Researcher: This site on a KTSC domain-containing protein from Verrucomicrobiota mixes nonpolar side chains with arginines and exposed backbone, so a nanobody has oily and polar surfaces to deal with at once.

The target is: MNARRSIRRMAQRVTLDSSAIGAVTYDGTNRTLDVEFREGHSYRYMHVPESVYHALLNAESAGAFWNSVKDRFDYVKLD

The starting nanobody is: EVQLQESGGGLVQAGGSLRLSCAASGSISDSYIVGWYRQAPGKQREVVAVIFEDGLTNYVDSVKGRFTISRDNAKNTVYLQMNSLKPEDTAVYYCNVYDLDDEGTEEWGKGTLVTVSS

Structure prediction before any mutation:
């Protein structure tokens, strides 16, 4: 079983039309979601499934959605 | 470890309805996020709907108002009700569970084919 160490893929930064979130970058290989807040701080959230990333992209309010779910995920500050 | 089995796929005319089921071998109660994904021929797998442990749901725009995800914890089953089906909904549908409490472990079903004819 060797699937745990996949070839690293280039994650694509997606800008959002959100008052709270400027951009996100999702790494499906490592299941990390980087969130750049418009306040200037960025965070890397860990163990984020692809379904949650896509839910964020499809939300009517990305900021409200992320506030409702983010406490489920461990994170590190990127700054 | 949870094992998943989808059912309810098949051939349906455009405008019709199908209900997919995802039966789990273990509890899918409060610790799991459940998603339905689909993969059309020649395309990458995409998320269709997600339901969180607290009942929060989200859908891709192309299915909003037509598809409904739900869970029955007593039966360890998650459903995808698909109404007003379109030929572009044709795909293999997979259910997926993601355990928030256990290092983010993930389990996939084997898939069920949905074909929507025009």
């Amino acid at each position: 079983m060797n699937a745990r160490r996949s070839i690293r893929r280039m994650a694509q930064r997606v800008t959002l039309d959100s008052s709270a979130i400027g951009a996100v970058t999702y790494d499906g290989t490592n299941r990390t979601l980087d969130v750049e807040f418009r306040e200037g701080h960025s965070y890397r959230y860990m163990h984020v499934p692809e379904s949650v990333y896509h839910a964020l992209l499809n939300a009517e309010s990305a900021g409200a959605f992320w506030n409702s779910v983010k406490d489920r995920f461990d994170y590190v500050k990127l700054d | 470890e949870v094992q998943l089995q989808e059912s309810g796929g098949g051939l349906v005319q455009a405008g019709g309805s199908l209900r997919l089921s995802c039966a789990a071998s273990g509890s899918i109660s409060d610790s799991y996020i459940v998603g339905w994904y689909r993969q059309a021929p020649g395309k990458q797998r995409e998320v269709v709907a997600v339901i969180f442990e607290d009942g929060l749901t989200n859908y891709v725009d192309s299915v909003k108002g037509r598809f409904t995800i739900s869970r029955d914890n007593a039966k360890n089953t998650v459903y995808l009700q698909m109404n007003s089906l379109k030929p572009e909904d044709t795909a293999v549908y997979y259910c997926n569970v993601y355990d928030l409490d256990d290092e983010g472990t993930e389990e996939w079903g084997k898939g069920t084919l949905v074909t929507v004819s025009s």

Modeller: The structures and binding changes here are computed predictions, not observations. Numbering runs sequentially along each chain, without an antibody scheme. Initially, the binder's CDR2 lies against the target's V52, A55, F65, V69 and R72, its framework meets S51 and H54, and CDR3 reaches R31, H47, P49, R72 and F73. Each round is compared with the template, the best design so far.

Researcher: Does L100D, in CDR3, leave binding intact?

Modeller: No, it is predicted to impair binding. The leucine rests against the target's R72 and F73, and the variant has no reliable placement. Aspartate could in principle pair with arginine, but losing nonpolar surface probably matters more.

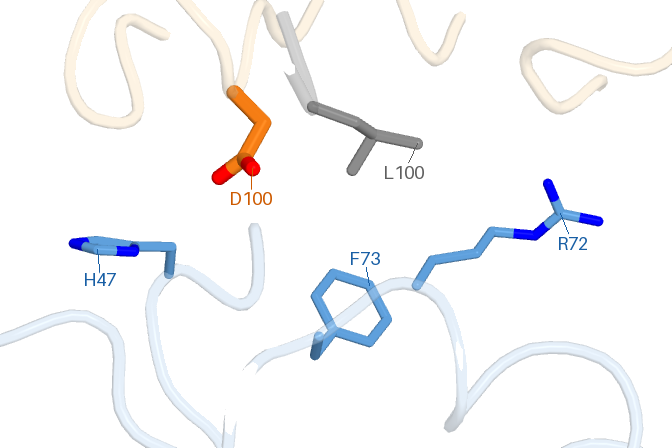
L100D beside target H47, R72 and F73, with the old side chain gray, the new one orange and target residues blue. Throughout, dashed lines are the polar contacts of just the one model drawn; the text follows the consensus of the predictions, so the two can differ.

Researcher: Is the L56Y variant, in CDR2, a stronger binder?

Modeller: No, it's predicted to be weaker. The leucine only grazes the target's F65, S68 and V69. With tyrosine the binding arrangement becomes uncertain, perhaps because this edge has little room for a ring.

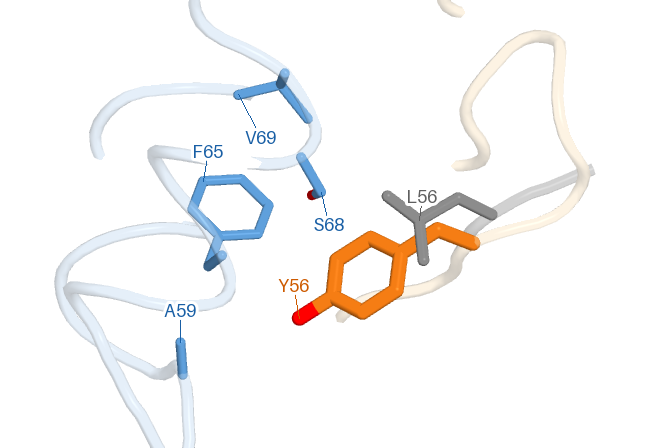
L56Y with target A59, F65, S68 and V69.

Researcher: Say what E103D, in CDR3, does to the interaction.

Modeller: Nothing notable; the modelled interaction holds. The glutamate just brushes the target's H47. The aspartate's backbone hydrogen-bonds to H47, while binder G104 loses its backbone bond to target R31. That may be an even trade, and the template stays.

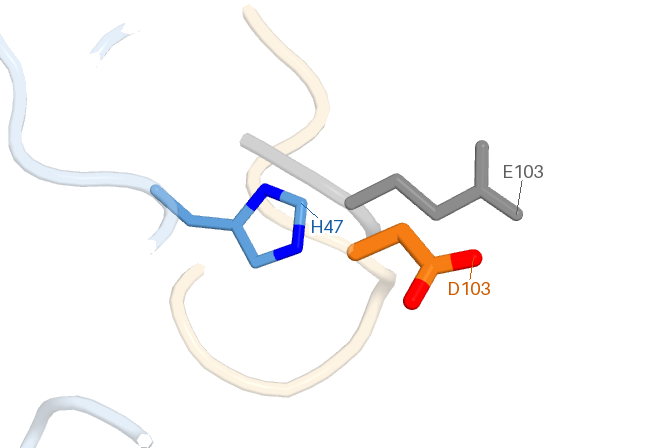
E103D with target H47.

Researcher: Does binding survive E106L, in CDR3, intact?

Modeller: No, predicted binding suffers. The glutamate lies along the target's R31 and forms a salt bridge with it. Leucine cannot pair with that charge, which may be why no dependable complex emerges.

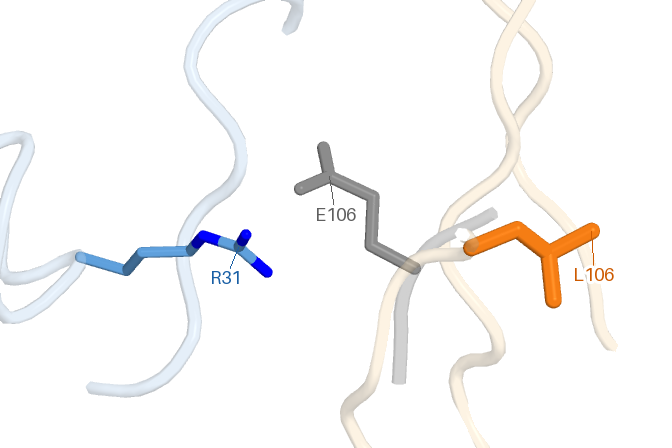
E106L, laid onto the earlier design's pose, with target R31.

Researcher: Does Y98R, also in CDR3, make a stronger binder?

Modeller: No, a weaker one is expected. The tyrosine contacts the target's R31, H47 and P49 and hydrogen-bonds to the H47 backbone. The variant cannot be placed with any certainty. Plausibly it misses the ring and is repelled by R31.

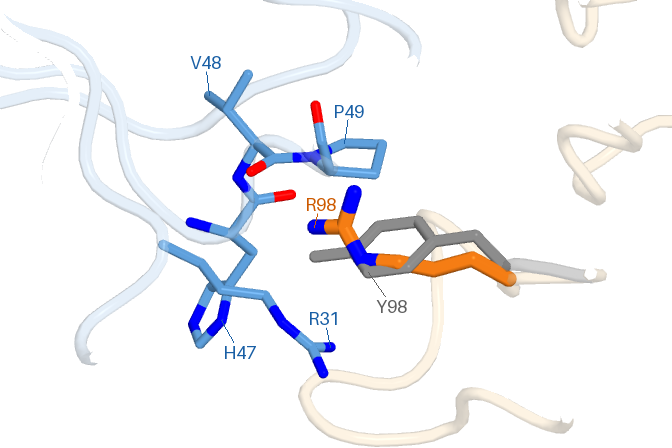
Y98R, laid onto the earlier design's pose, with target R31, H47, V48 and P49.

Researcher: What does F52Y, in CDR2, do to the interaction?

Modeller: It loosens it, in the prediction. The phenylalanine nestles among the target's V52, F65, V69 and R72. The variant's position is unresolved, but a hydroxyl may be hard to accommodate in such largely nonpolar surroundings.

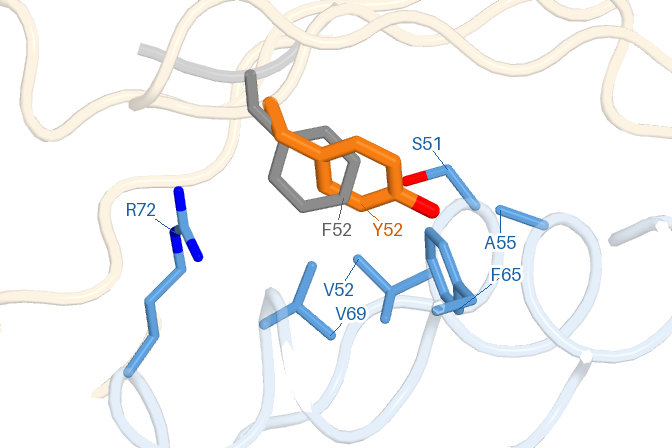
F52Y, laid onto the earlier design's pose, with target V52, F65, V69 and R72.

Researcher: Does Y98H leave binding intact?

Modeller: No, it impairs computed binding and leaves no trustworthy structure. Histidine is aromatic but shorter than tyrosine, so it probably cannot both cover the target's R31 and P49 and reach the H47 backbone.

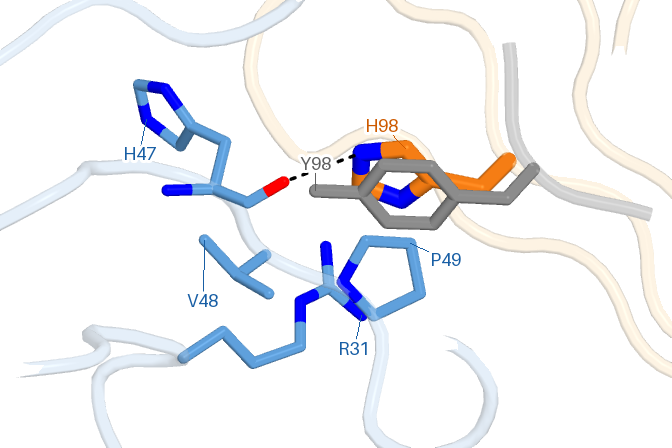
Y98H with target R31, H47, V48 and P49.

Researcher: Is the nanobody stronger with N58V in its CDR2?

Modeller: No, it's modelled as weaker, with an uncertain binding geometry. The asparagine touches the target's A55 and hydrogen-bonds to its backbone. Valine cannot make that bond and may be too short to compensate through nonpolar contact.

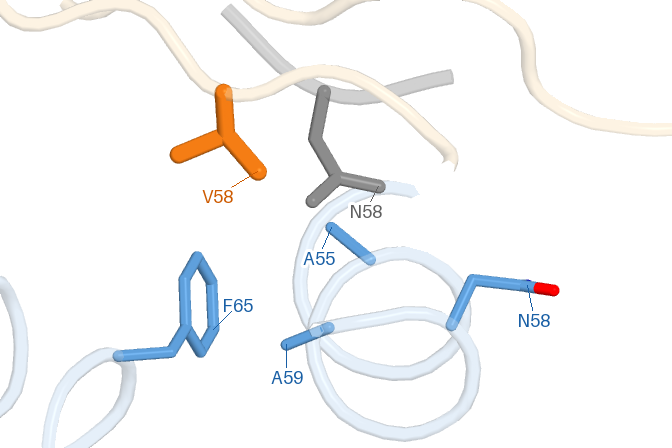
Binder N58V with target A55, N58, A59 and F65.

Researcher: Say what L100F does to the interaction.

Modeller: It loosens the predicted interaction, and no clear arrangement replaces leucine's fit against the target's R72 and F73. Since aspartate also loses here, I infer that shape counts as well as nonpolar character, and a rigid ring fits poorly.

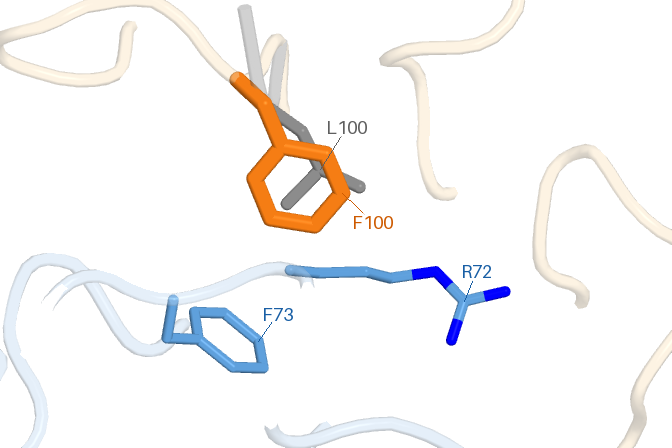
L100F with target R72 and F73.

Researcher: Does N58F on the binder leave binding intact?

Modeller: Yes, and it is predicted to improve it. The hydrogen bond to the target's A55 backbone goes, but the ring lies against both A55 and the target's own N58. Its broad face seems to repay the lost bond where valine cannot. N58F joins the template.

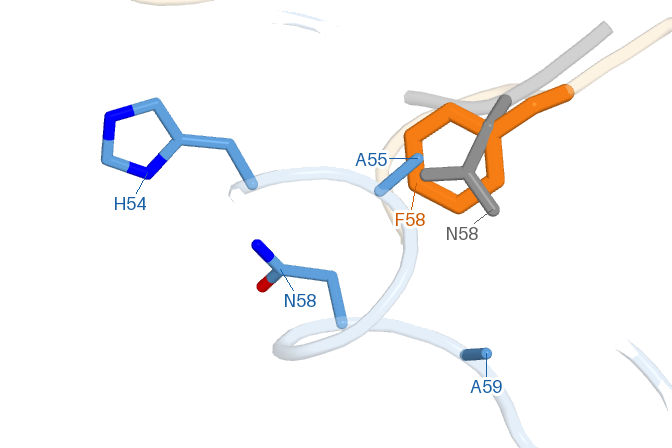
Binder N58F with target H54, A55, N58 and A59.

Researcher: Is the I33V variant, in CDR1, a stronger binder?

Modeller: No, it's computed to be weaker. Isoleucine lightly touches the target's P49 and V52, while valine, one carbon smaller, skims S51 and V52. Such faint contacts don't really explain the loss.

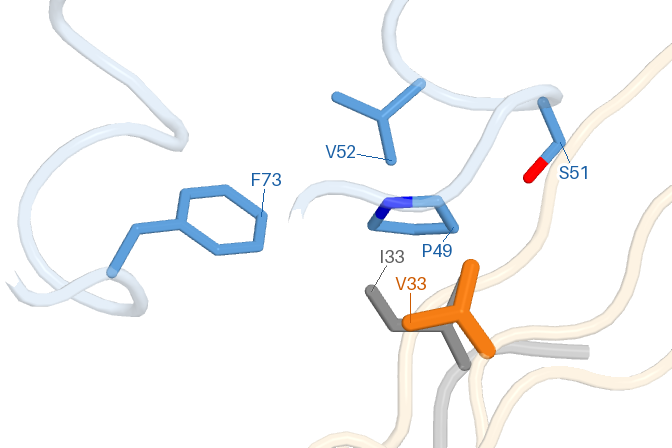
I33V with target P49, S51, V52 and F73.

Researcher: What does E106D do to the interaction?

Modeller: It tightens the modelled interaction greatly. In this template the glutamate offers the target's R31 only a salt bridge. Aspartate keeps the bridge and also sits snugly against R31, while the binder's framework Y37 gains a hydrogen bond to target H54. Unlike leucine, it retains the charge, and its shorter reach may seat the binder better. The template is now N58F/E106D.

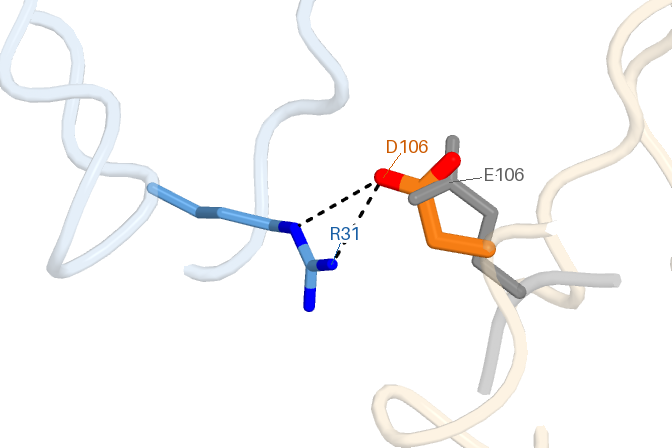
E106D with target R31.

Researcher: On this template, does Y98R leave binding intact?

Modeller: No, it severely impairs predicted binding. Here the tyrosine leans on the target's R31 and P49 and still bonds to the H47 backbone. Arginine again yields no credible complex, suggesting that the need for tyrosine persists.

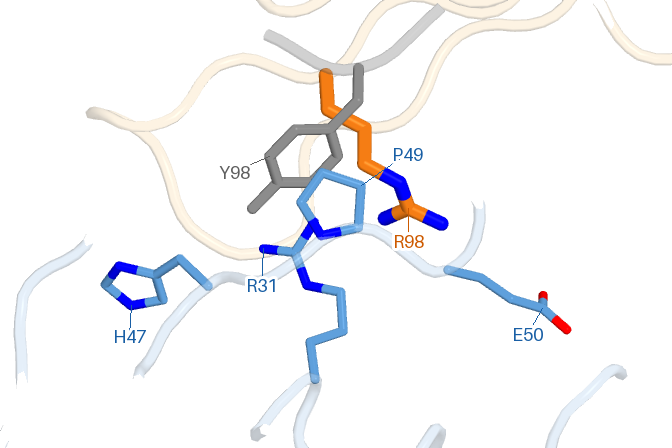
Y98R with target R31, H47, P49 and E50.

Researcher: Is the F58Y variant a stronger binder?

Modeller: No, it's expected to be far weaker. Phenylalanine by now spans the target's A55, N58, A59 and F65, of which tyrosine keeps only A55. Binder Y37 loses its contact and hydrogen bond with target H54, and binder F52 parts from target F65.

Gains elsewhere don't compensate: binder R45 forms a salt bridge with target E50, and binder V50 and Y98 meet target S51 and H47, respectively. The hydroxyl probably displaces the ring and shifts the interface.

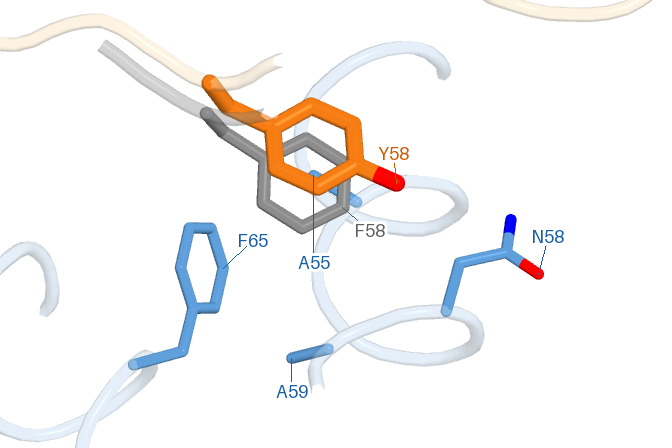
F58Y with target A55, N58, A59 and F65.

Researcher: Say what L56I does to the interaction.

Modeller: Nothing notable is predicted. Either side chain just grazes the target's S68, V69 and R72, though binder I33 now settles against target V52. This edge apparently accepts a residue of leucine's size more readily than tyrosine. The template keeps leucine.

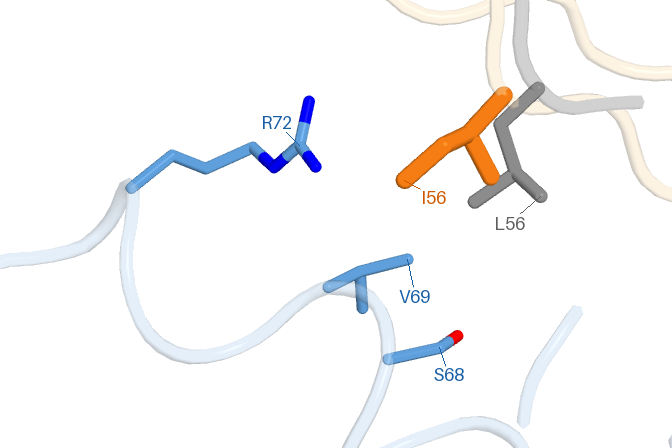
L56I with target S68, V69 and R72.

Researcher: Does T105I, in CDR3, leave binding intact?

Modeller: Yes, and predicted binding improves greatly. Neither residue makes lasting contact with the target, but binder V50 gains contact with target S51, and binder Y98 with target H47. Those also appear with F58Y, so they don't explain the gain by themselves. Isoleucine might act indirectly, by favoring a useful loop shape. The swap enters the template.

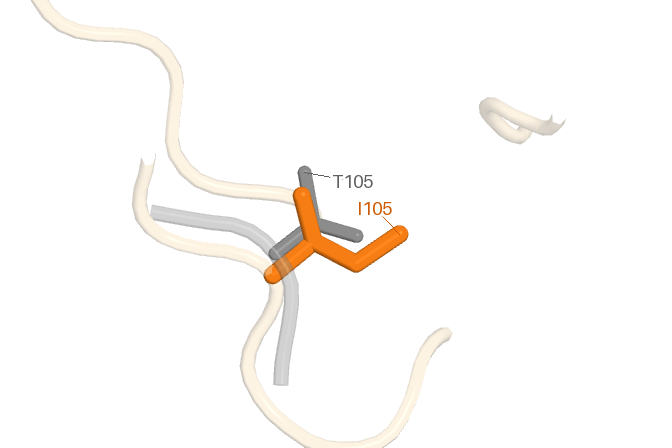
T105I, with no target residue close enough to be drawn.

Researcher: Does D54E, in CDR2, give a stronger binder?

Modeller: No, a far weaker one in the prediction. The aspartate forms a salt bridge with the target's R72. Glutamate has the same charge, yet the variant finds no convincing placement, so the extra methylene may upset the pairing geometry or the loop.

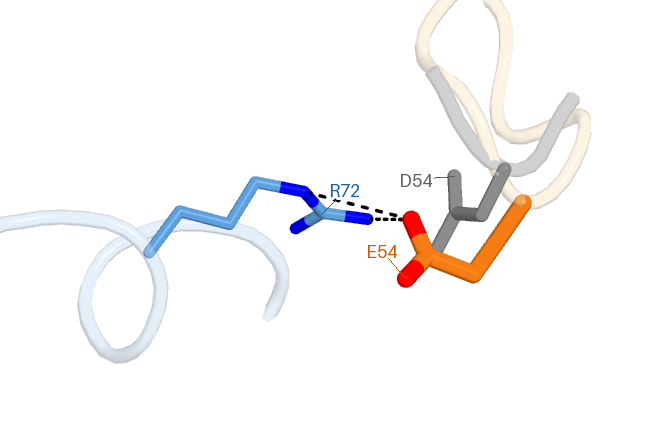
D54E with target R72.

Researcher: What does F52L do to the interaction?

Modeller: It loosens the computed interaction. Leucine keeps the target's V69 and R72 but loses V52 and F65, although binder I33 picks up contact with target V52. Taken with F52Y, this suggests a pocket suited to a full ring without a hydroxyl.

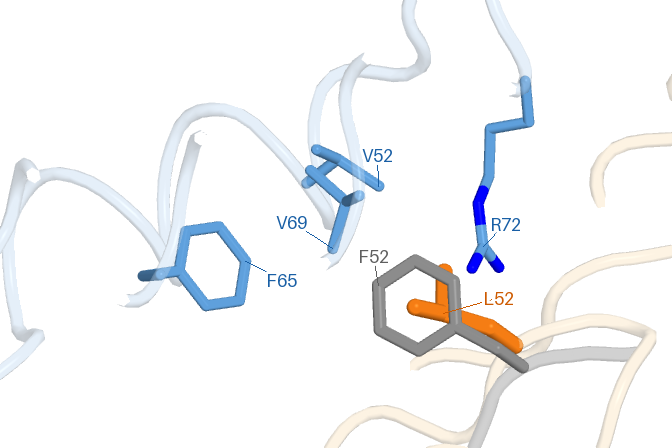
Binder F52L with target V52, F65, V69 and R72.

Researcher: Does L100M leave binding intact?

Modeller: Yes, predicted binding is essentially untouched. In this template leucine only brushes the target's F73, whereas methionine rests against R72 and F73. Meanwhile binder E53 and L56 lose their close fits with target R72 and S68, respectively. A flexible nonpolar chain seems acceptable where aspartate and phenylalanine are not, but the swap isn't carried forward.

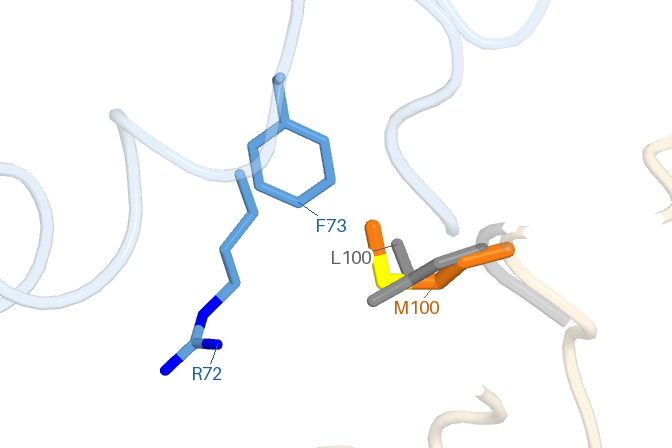
L100M with target R72 and F73.

Researcher: Which design comes out best overall?

Modeller: N58F/T105I/E106D, predicted to bind far better than the start, with a well-defined modelled interface.

Its sequence is: EVQLQESGGGLVQAGGSLRLSCAASGSISDSYIVGWYRQAPGKQREVVAVIFEDGLTFYVDSVKGRFTISRDNAKNTVYLQMNSLKPEDTAVYYCNVYDLDDEGIDEWGKGTLVTVSS

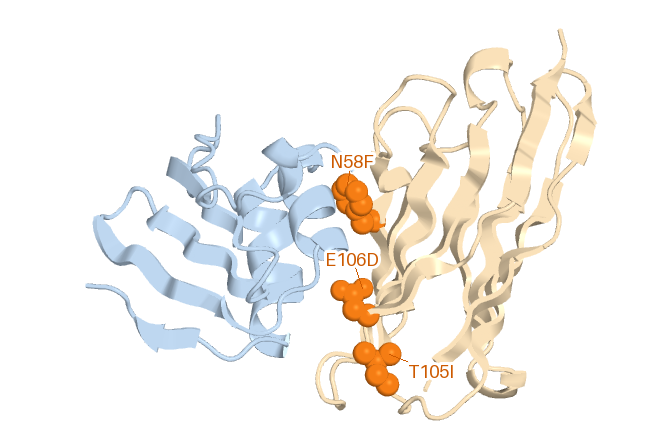
The whole final complex, with the target pale blue, the binder pale orange and side chains that differ from the start as orange spheres.

Researcher: So what does this target want from a binder?

Modeller: The predictions favor phenylalanine at binder positions 52 and 58, together covering the target's nonpolar patch of V52, A55, A59, F65 and V69. They favor tyrosine at binder 98, lying against target R31, H47 and P49 and bonding to the H47 backbone.

For the target's arginines they favor acids, and length matters. Binder E53 and D54 pair with R72 and binder D106 with R31, with aspartate preferred over glutamate at both 54 and 106. In the framework, Y37 hydrogen-bonds to target S51 and H54, and K64 pairs with target E60, though no swap tests either.

Around that core, the binder does best in these predictions with isoleucine at 33 and 105, leucine or isoleucine at 56, and leucine or methionine at 100. They argue against adding hydroxyls to the rings at 52 and 58, using smaller aliphatic residues there, putting aromatic rings at 56 or 100, placing an acid at 100, replacing Y98 with arginine or histidine, or removing the charge at 106.